Student: What is the target, and where does the binder sit?

Tutor: It is a tyrosine-specific protein phosphatase domain-containing protein from the Terrabacteria group. The binder, a nanobody, lies along an exposed strand and the helices beside it. Every structure and outcome we discuss is a computational prediction, not a measurement.

Student: Here is the target sequence: MKISWIEPDLLAASGIPLDAKDMHSLYQQGIRVLLSLTEQPLFTQREITPALLTDLDMAYFHVPVPDQHPPTSDQAHAISQIVAQATAKKRPLLIHCHAGVGRTGTILHLYYLERGYTFEEAKAQIRRTRVQCILLSEEQLAFVRGFEK

And here is the starting nanobody, our first reference: QVQLQESGGGLVAAGGSLRLSCAASGNDFKYYTMGWYRQAPGKERELVASITSGGSTDYADSVKGRFTISRDNAKNTVYLAMASLKPEDTAVYYCAADALTLAARGLITEGTVLYWGQGTQVTVSS

Predicted starting complex, target first:
């Protein structure tokens, strides 16, 4: 399956993996940690099971964000910790939602703001790596703007 | 959105027993790693016990052999059976749902609790 490297060999973004073939593709591309932002966990997908992820030595996190909504502050904090810990351990992390656009785009904006980028710098950087990662709703925009101070 | 509600706290004599319950809303309960945390006055919140979606358990050294965590996914409920209670076990006990669904070796998960309950007081009198 196709993924976008946001930070080479550390952080990637995509749409939802569909089946076991996609999971093997993620493994071959170096992914070792998964973060699902979808309302349902990946284990509701056909052939994607805890046993498969265990066989691939993948850690899995699920933070369900309603479509076209921002995370809550608690969800954003949990996501920040997941990213920080995976990065510190140099375990390549994939963040995904359904299409890898709005919810994933929201999280990537927060990622860059947390690292000292302005909103415009974050937007420009995301466009270089995954152009479809944008803020799809006013609520997502307002949340990201509020994060900026 | 998951909401967690604890029950079963109260006052108990040293050596006694209590069973805490945590009811979770939502159909996704079975996928979360669930935990019980506690916070004594003036102390930081600490993990007491955790249970994965697959039923694997882990315990703080201070409670091993005395406390048992279990879950009933059909009822969306997590339990903490506490026996041989000591005054040192006095704390507010919190149910928690962690964003971690499947662990891999070498990945630390502290600070990844996604949902907290309101807490239930356990007081153990000497």

How do they meet?

Tutor: Numbering sequentially along each chain, CDR3 residues A99, T101 and L102 form backbone hydrogen bonds with the target strand at Y60 and H62. Later CDR3 residues cover target F61 and the helix carrying Q81 and Q85, while CDR1 rests against target P41 and F43.

Student: What does the binder substitution T101V do?

Tutor: It ranks higher and becomes the reference. Valine keeps threonine's contacts with target F43 and Y60, including the backbone hydrogen bond to Y60. Replacing a hydroxyl with a methyl preserves the branched shape and probably suits these aromatic neighbors better.

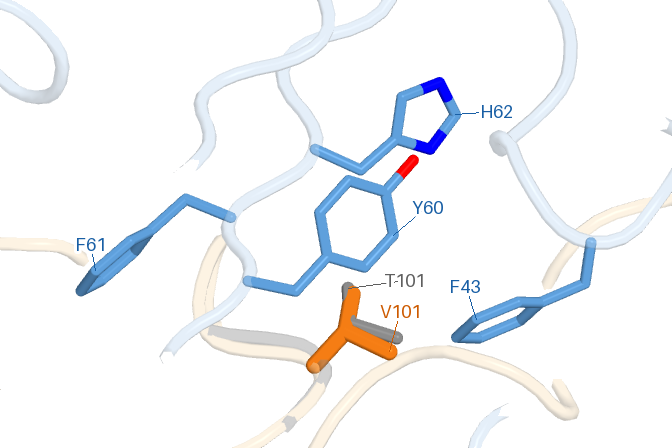
T101V beside target F43, Y60, F61 and H62, with the old side chain gray, the new one orange and target residues blue. The close-ups each come from a single predicted structure, whose polar contacts are dashed; the discussion ignores those that don't recur across predictions.

Student: And Y115L?

Tutor: Predicted binding is unchanged, so the reference stays. Tyrosine only grazes target P64 and Q75, and leucine makes no lasting contact, which suggests there is little here to lose.

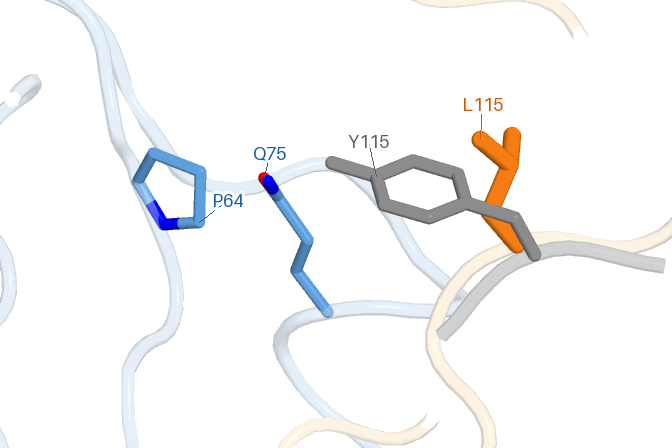
Y115L with target P64 and Q75.

Student: What about E110Y?

Tutor: It scores level with the reference and is not kept. Glutamate's backbone hydrogen bond to target Q85 gives way to a glancing tyrosine contact. Binder A104 and R105 gain interactions with target D57, perhaps compensating.

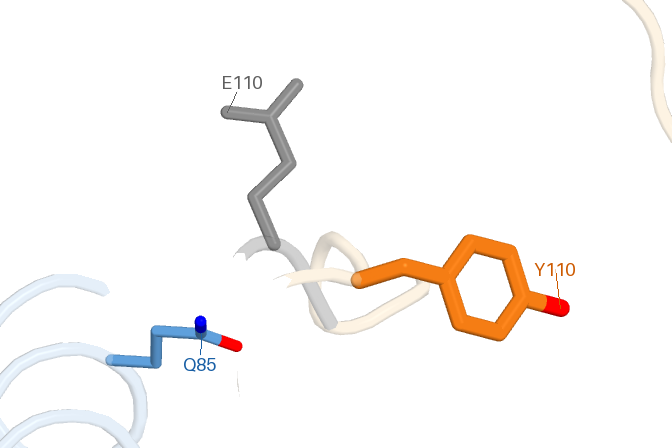
E110Y with target Q85.

Student: How do I108P, T109N and L114A fare together?

Tutor: The variant ranks about the same and is set aside. Proline trades a backbone hydrogen bond to target Q85 for contact with K89, and asparagine loses threonine's faint touch on Q85. Alanine gives up leucine's packing against target V63 and only brushes Q75. Binder Y32 gains a hydrogen bond to target H62, so gains and losses may cancel.

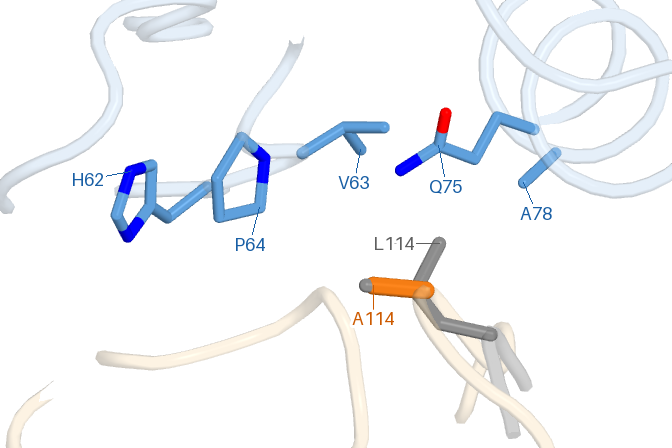
L114A with target H62, V63, P64, Q75 and A78.

Student: What happens with I108R?

Tutor: Predicted binding holds steady, as does the reference. The backbone hydrogen bond to target Q85 disappears, and arginine merely skims Q85 and K89, finding no partner for its charge.

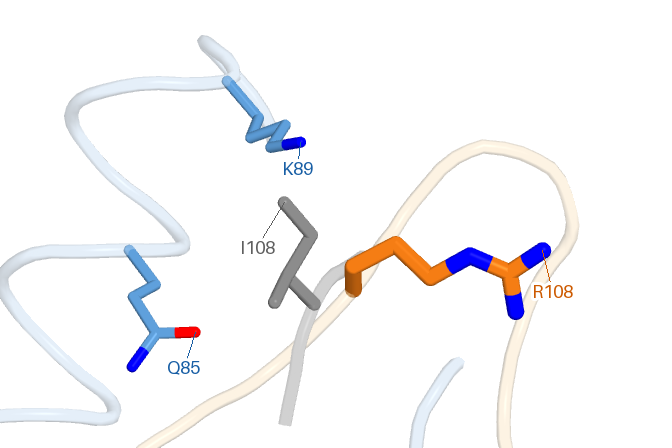
I108R with target Q85 and K89.

Student: And Y115R?

Tutor: It ties with the reference and is not adopted. Arginine replaces tyrosine's light contacts with a salt bridge to target D74. An exposed charge pair competes with water, which may explain why it adds nothing overall.

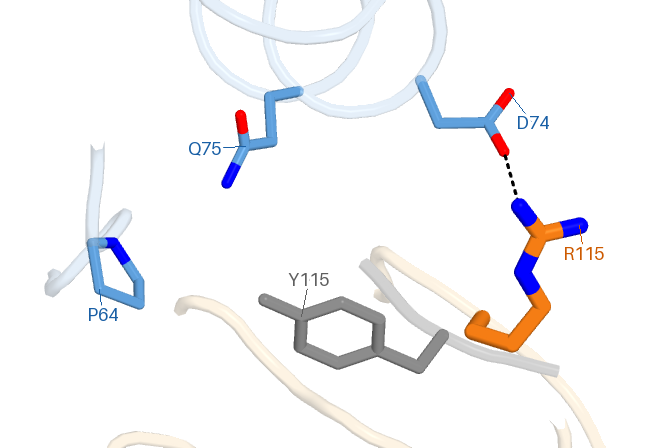
Y115R with target P64, D74 and Q75.

Student: What does V101K do?

Tutor: It scores far below the reference. Lysine contacts target F61 but loses F43, Y60 and the backbone hydrogen bond to Y60. Binder A99 also loses its bond to target H62, and binder L100 shifts into valine's former place. A long, charged side chain apparently fits this aromatic patch so poorly that the strand pairing slips.

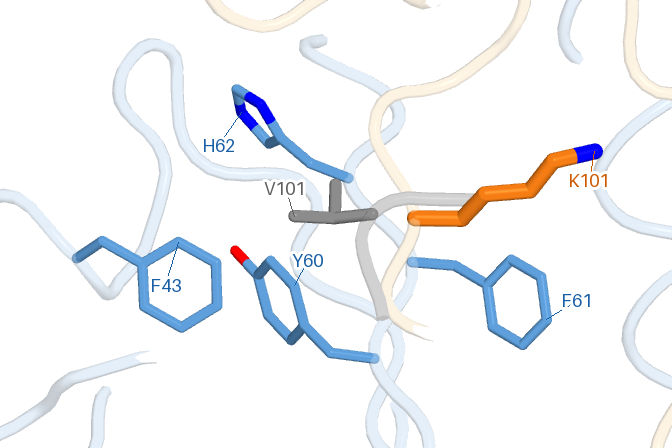
V101K with target F43, Y60, F61 and H62.

Student: What about R105N, T112E and L114V together?

Tutor: Predicted binding is sharply reduced. In the reference, R105 touches target D57, T112 lies loosely near F61 and the helix around I82, and L114 meets V63 and Q75. The variant cannot be placed reliably, so there are no new contacts to compare. A negative charge near F61 and I82 could be costly, but any of the three substitutions may contribute.

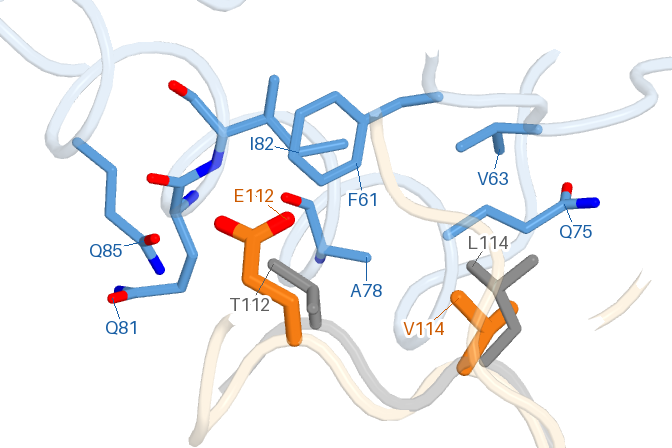
L114V and T112E laid onto the reference pose, with target F61, V63, Q75, A78, Q81, I82 and Q85.

Student: How about Y31I with L107W?

Tutor: This pair ranks higher, and both substitutions enter the reference. At binder position 31, isoleucine keeps target P41 and exchanges F43 for H62, while neighboring Y32 gains a hydrogen bond to H62. Tryptophan retains leucine's contacts with target V33, F61 and Q85 and also reaches A59, K89 and R91. Its broad ring plausibly fills the space between strand and helix better, though neither substitution is tested alone.

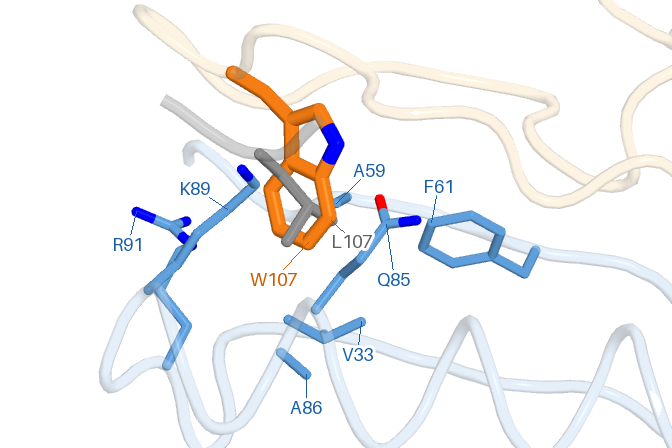
L107W with target V33, A59, F61, Q85, A86, K89 and R91.

Student: And A99S with E110Q?

Tutor: The variant ranks lower. Serine keeps alanine's backbone hydrogen bond to target H62. Glutamine gains a backbone bond to Q85, which glutamate only brushes in this reference, but binder I108 and G111 lose theirs to target K89 and Q85. The cost might come from a hydroxyl near nonpolar residues or from removing a negative charge near K89.

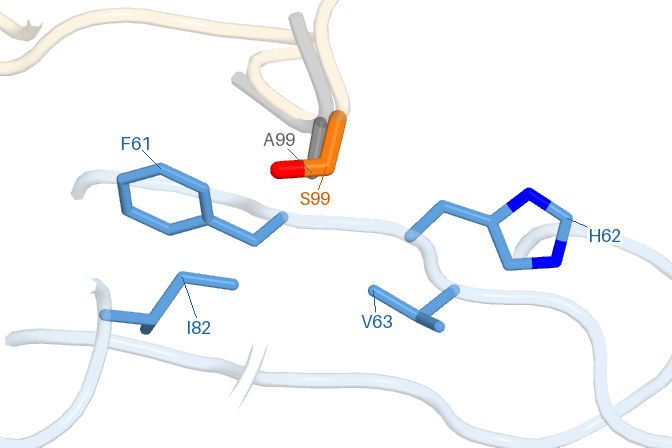
A99S with target F61, H62, V63 and I82.

Student: What does A103Q change?

Tutor: Predicted binding is essentially the same, and alanine stays. It lies lightly against target M58 and A59, whereas glutamine makes no consistent contact, presumably pointing toward solvent.

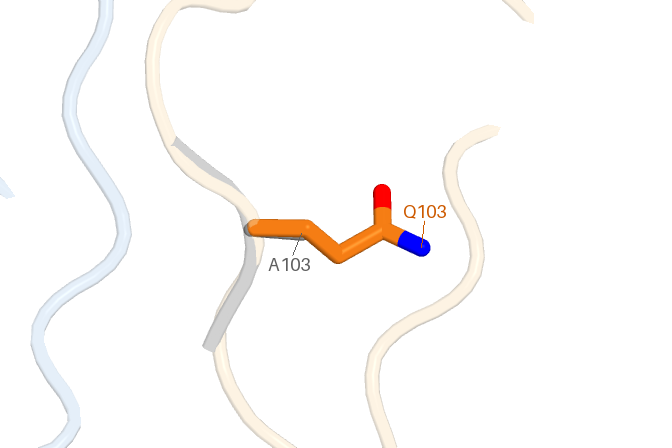
A103Q, with no target residue near enough to draw.

Student: And I108A?

Tutor: It scores below the reference. The backbone hydrogen bond to target K89 goes, leaving a faint contact with Q85, and binder R105 and G111 lose their bonds to target D57 and Q85. Alanine has the same backbone atoms, so the effect is probably indirect. Since arginine and proline are tolerated on an earlier reference, isoleucine itself may not be essential.

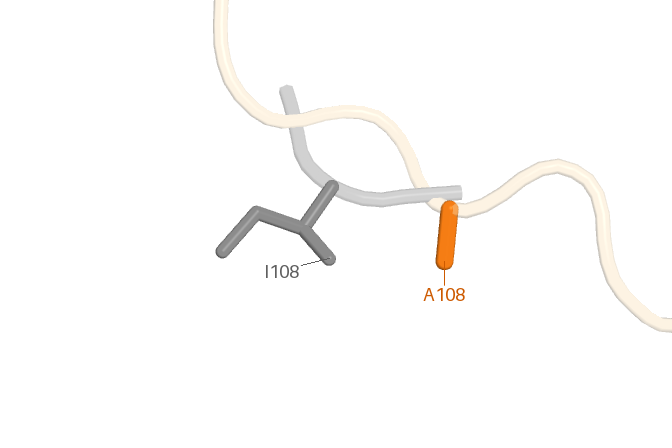
I108A, with no target residue close enough to show.

Student: What about R105Y?

Tutor: Predicted binding is reduced. Arginine lies against target D57 and makes a backbone hydrogen bond there, while tyrosine has no stable contact. Binder I108 and G111 also lose their bonds to the target helix. Arginine may suit the acidic neighbor and help position the loop.

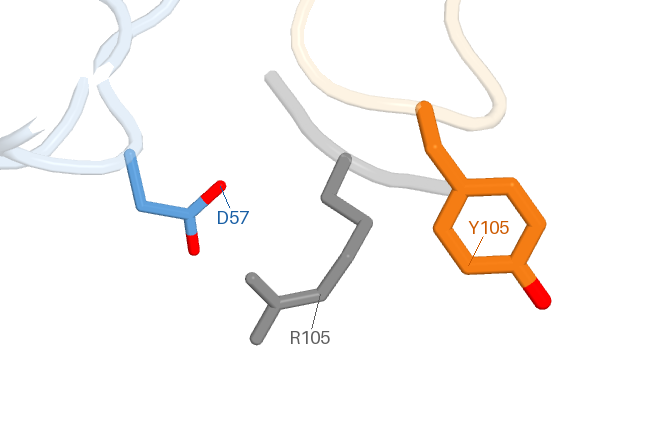
R105Y with target D57.

Student: How does L102F fare?

Tutor: It ranks below the reference. Phenylalanine keeps target P50, L53 and the backbone bond to Y60, but swaps F43 for T54. Binder R105, I108 and G111 all lose backbone bonds to the target, suggesting that the larger ring nudges the loop out of position.

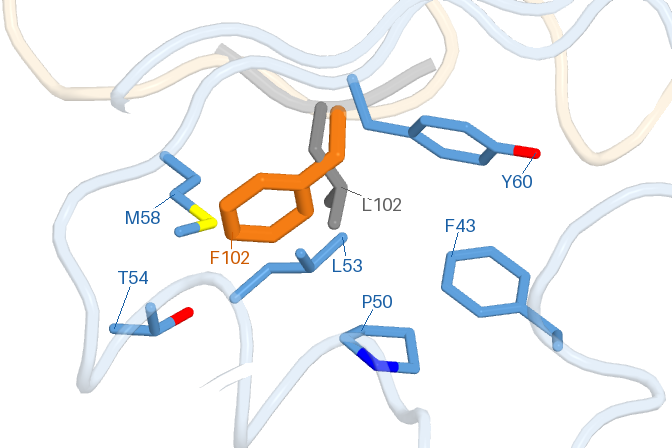
L102F with target F43, P50, L53, T54, M58 and Y60.

Student: What about L102A, T109L and T112R together?

Tutor: Predicted binding is improved, and all three pass into the reference. Alanine gives up leucine's contacts with target F43, P50 and L53 yet keeps the backbone bond to Y60. L109 loses threonine's slight touch on target Q85. R112 retains threonine's contacts with target F61, Q81 and I82, and adds packing and a hydrogen bond with Q85. Arginine's long stem can cover nonpolar surface while its tip bonds, an attractive explanation, although the credit cannot be divided.

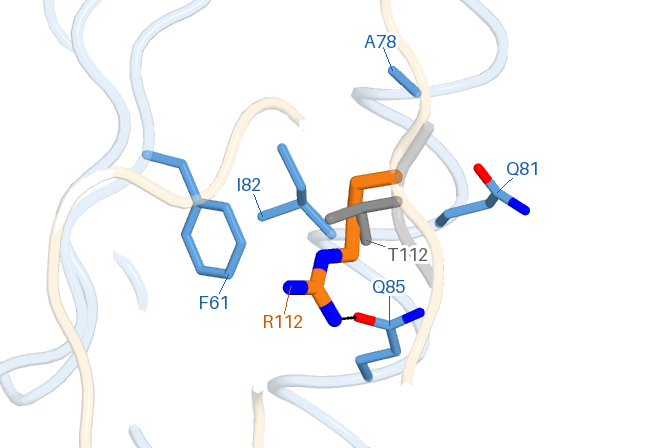
T112R with target F61, A78, Q81, I82 and Q85.

Student: And L100R?

Tutor: It ranks far lower. Arginine still contacts target F61, as leucine does, but binder A99, A103 and G106 lose their interactions with target F61, A59 and K89, respectively. These shifts hardly explain so large a drop; placing a charge where leucine covers the F61 ring may be the cost.

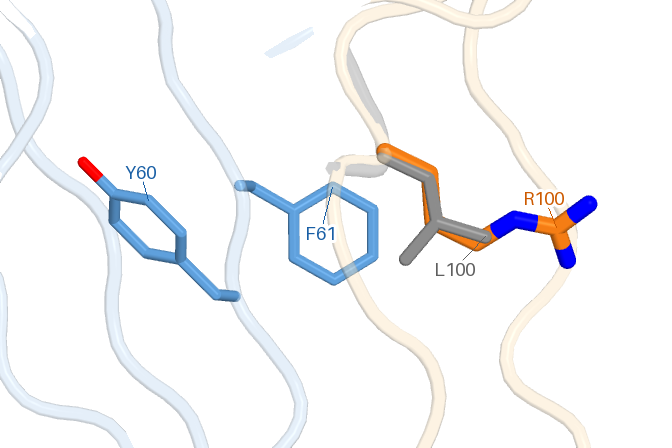
L100R with target Y60 and F61.

Student: What do V101Y and R112E do together?

Tutor: The variant falls far below the reference and has no dependable predicted placement. Valine's fit against target F43 and Y60 and arginine's contacts with F61 and the helix are both at stake. Tyrosine may be too bulky, and glutamate reverses the charge. Both variants containing E112 fare badly, but neither isolates it.

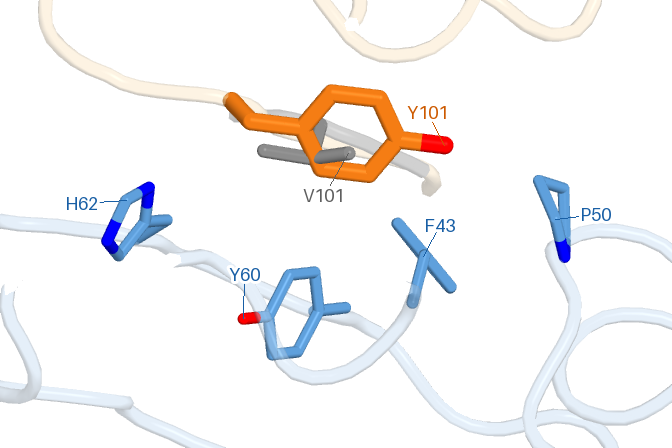
V101Y with target F43, P50, Y60 and H62.

Student: And E110D?

Tutor: It scores below the reference. Glutamate now rests against target Q85 and forms a salt bridge with K89. The shorter aspartate keeps both interactions and adds a backbone hydrogen bond to Q85, so the contacts do not explain the decline.

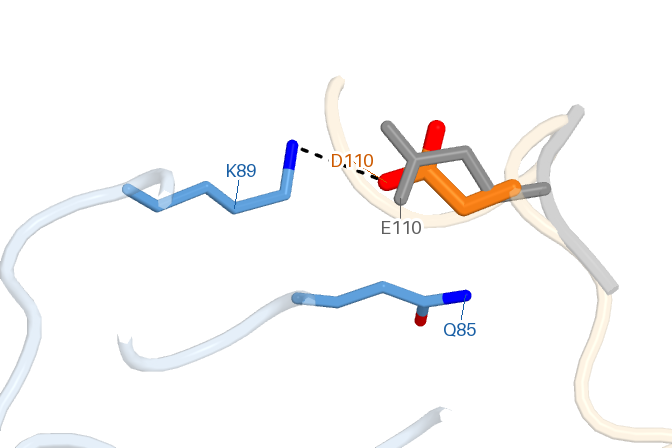
E110D with target Q85 and K89.

Student: Which design comes out best overall?

Tutor: The one carrying Y31I, T101V, L102A, L107W, T109L and T112R. It ranks far above the start, with a confidently predicted interface.

Its sequence is: QVQLQESGGGLVAAGGSLRLSCAASGNDFKIYTMGWYRQAPGKERELVASITSGGSTDYADSVKGRFTISRDNAKNTVYLAMASLKPEDTAVYYCAADALVAAARGWILEGRVLYWGQGTQVTVSS

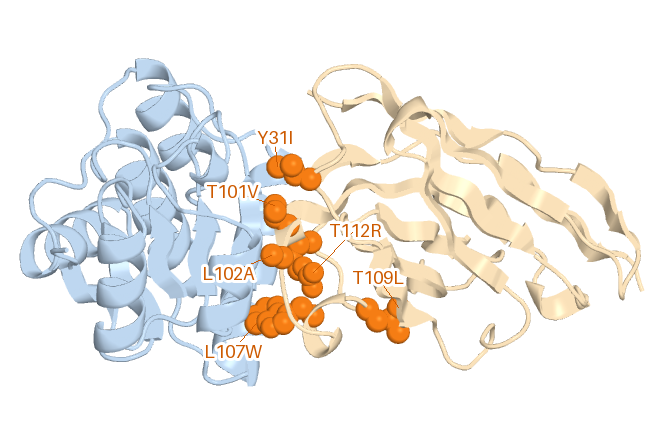
The final complex, with the target pale blue, the binder pale orange and side chains that differ from the start as orange spheres.

Student: So what does this target want from a binder?

Tutor: The predictions favor backbone pairing from binder positions 99, 101 and 102 to target H62 and Y60, supported by well-fitted nonpolar side chains. That means leucine at 100 against target F61 and compact valine at 101 against F43 and Y60. At 102, alanine can suffice.

Toward the target helix, they favor a broad aromatic at binder 107 and arginine at 112, both covering F61 and reaching Q85, though each is supported only in combination. Glutamate at 110 pairs with target K89 and is preferred to aspartate. In CDR1, I31 and Y32 meet target P41 and H62, while substitutions at binder 103 and 115 make little difference.

The predictions argue against positive charge at binder 100 or 101, phenylalanine at 102, tyrosine at 105 and alanine at 108. Less certainly, they also disfavor a bulky ring at 101 and glutamate at 112.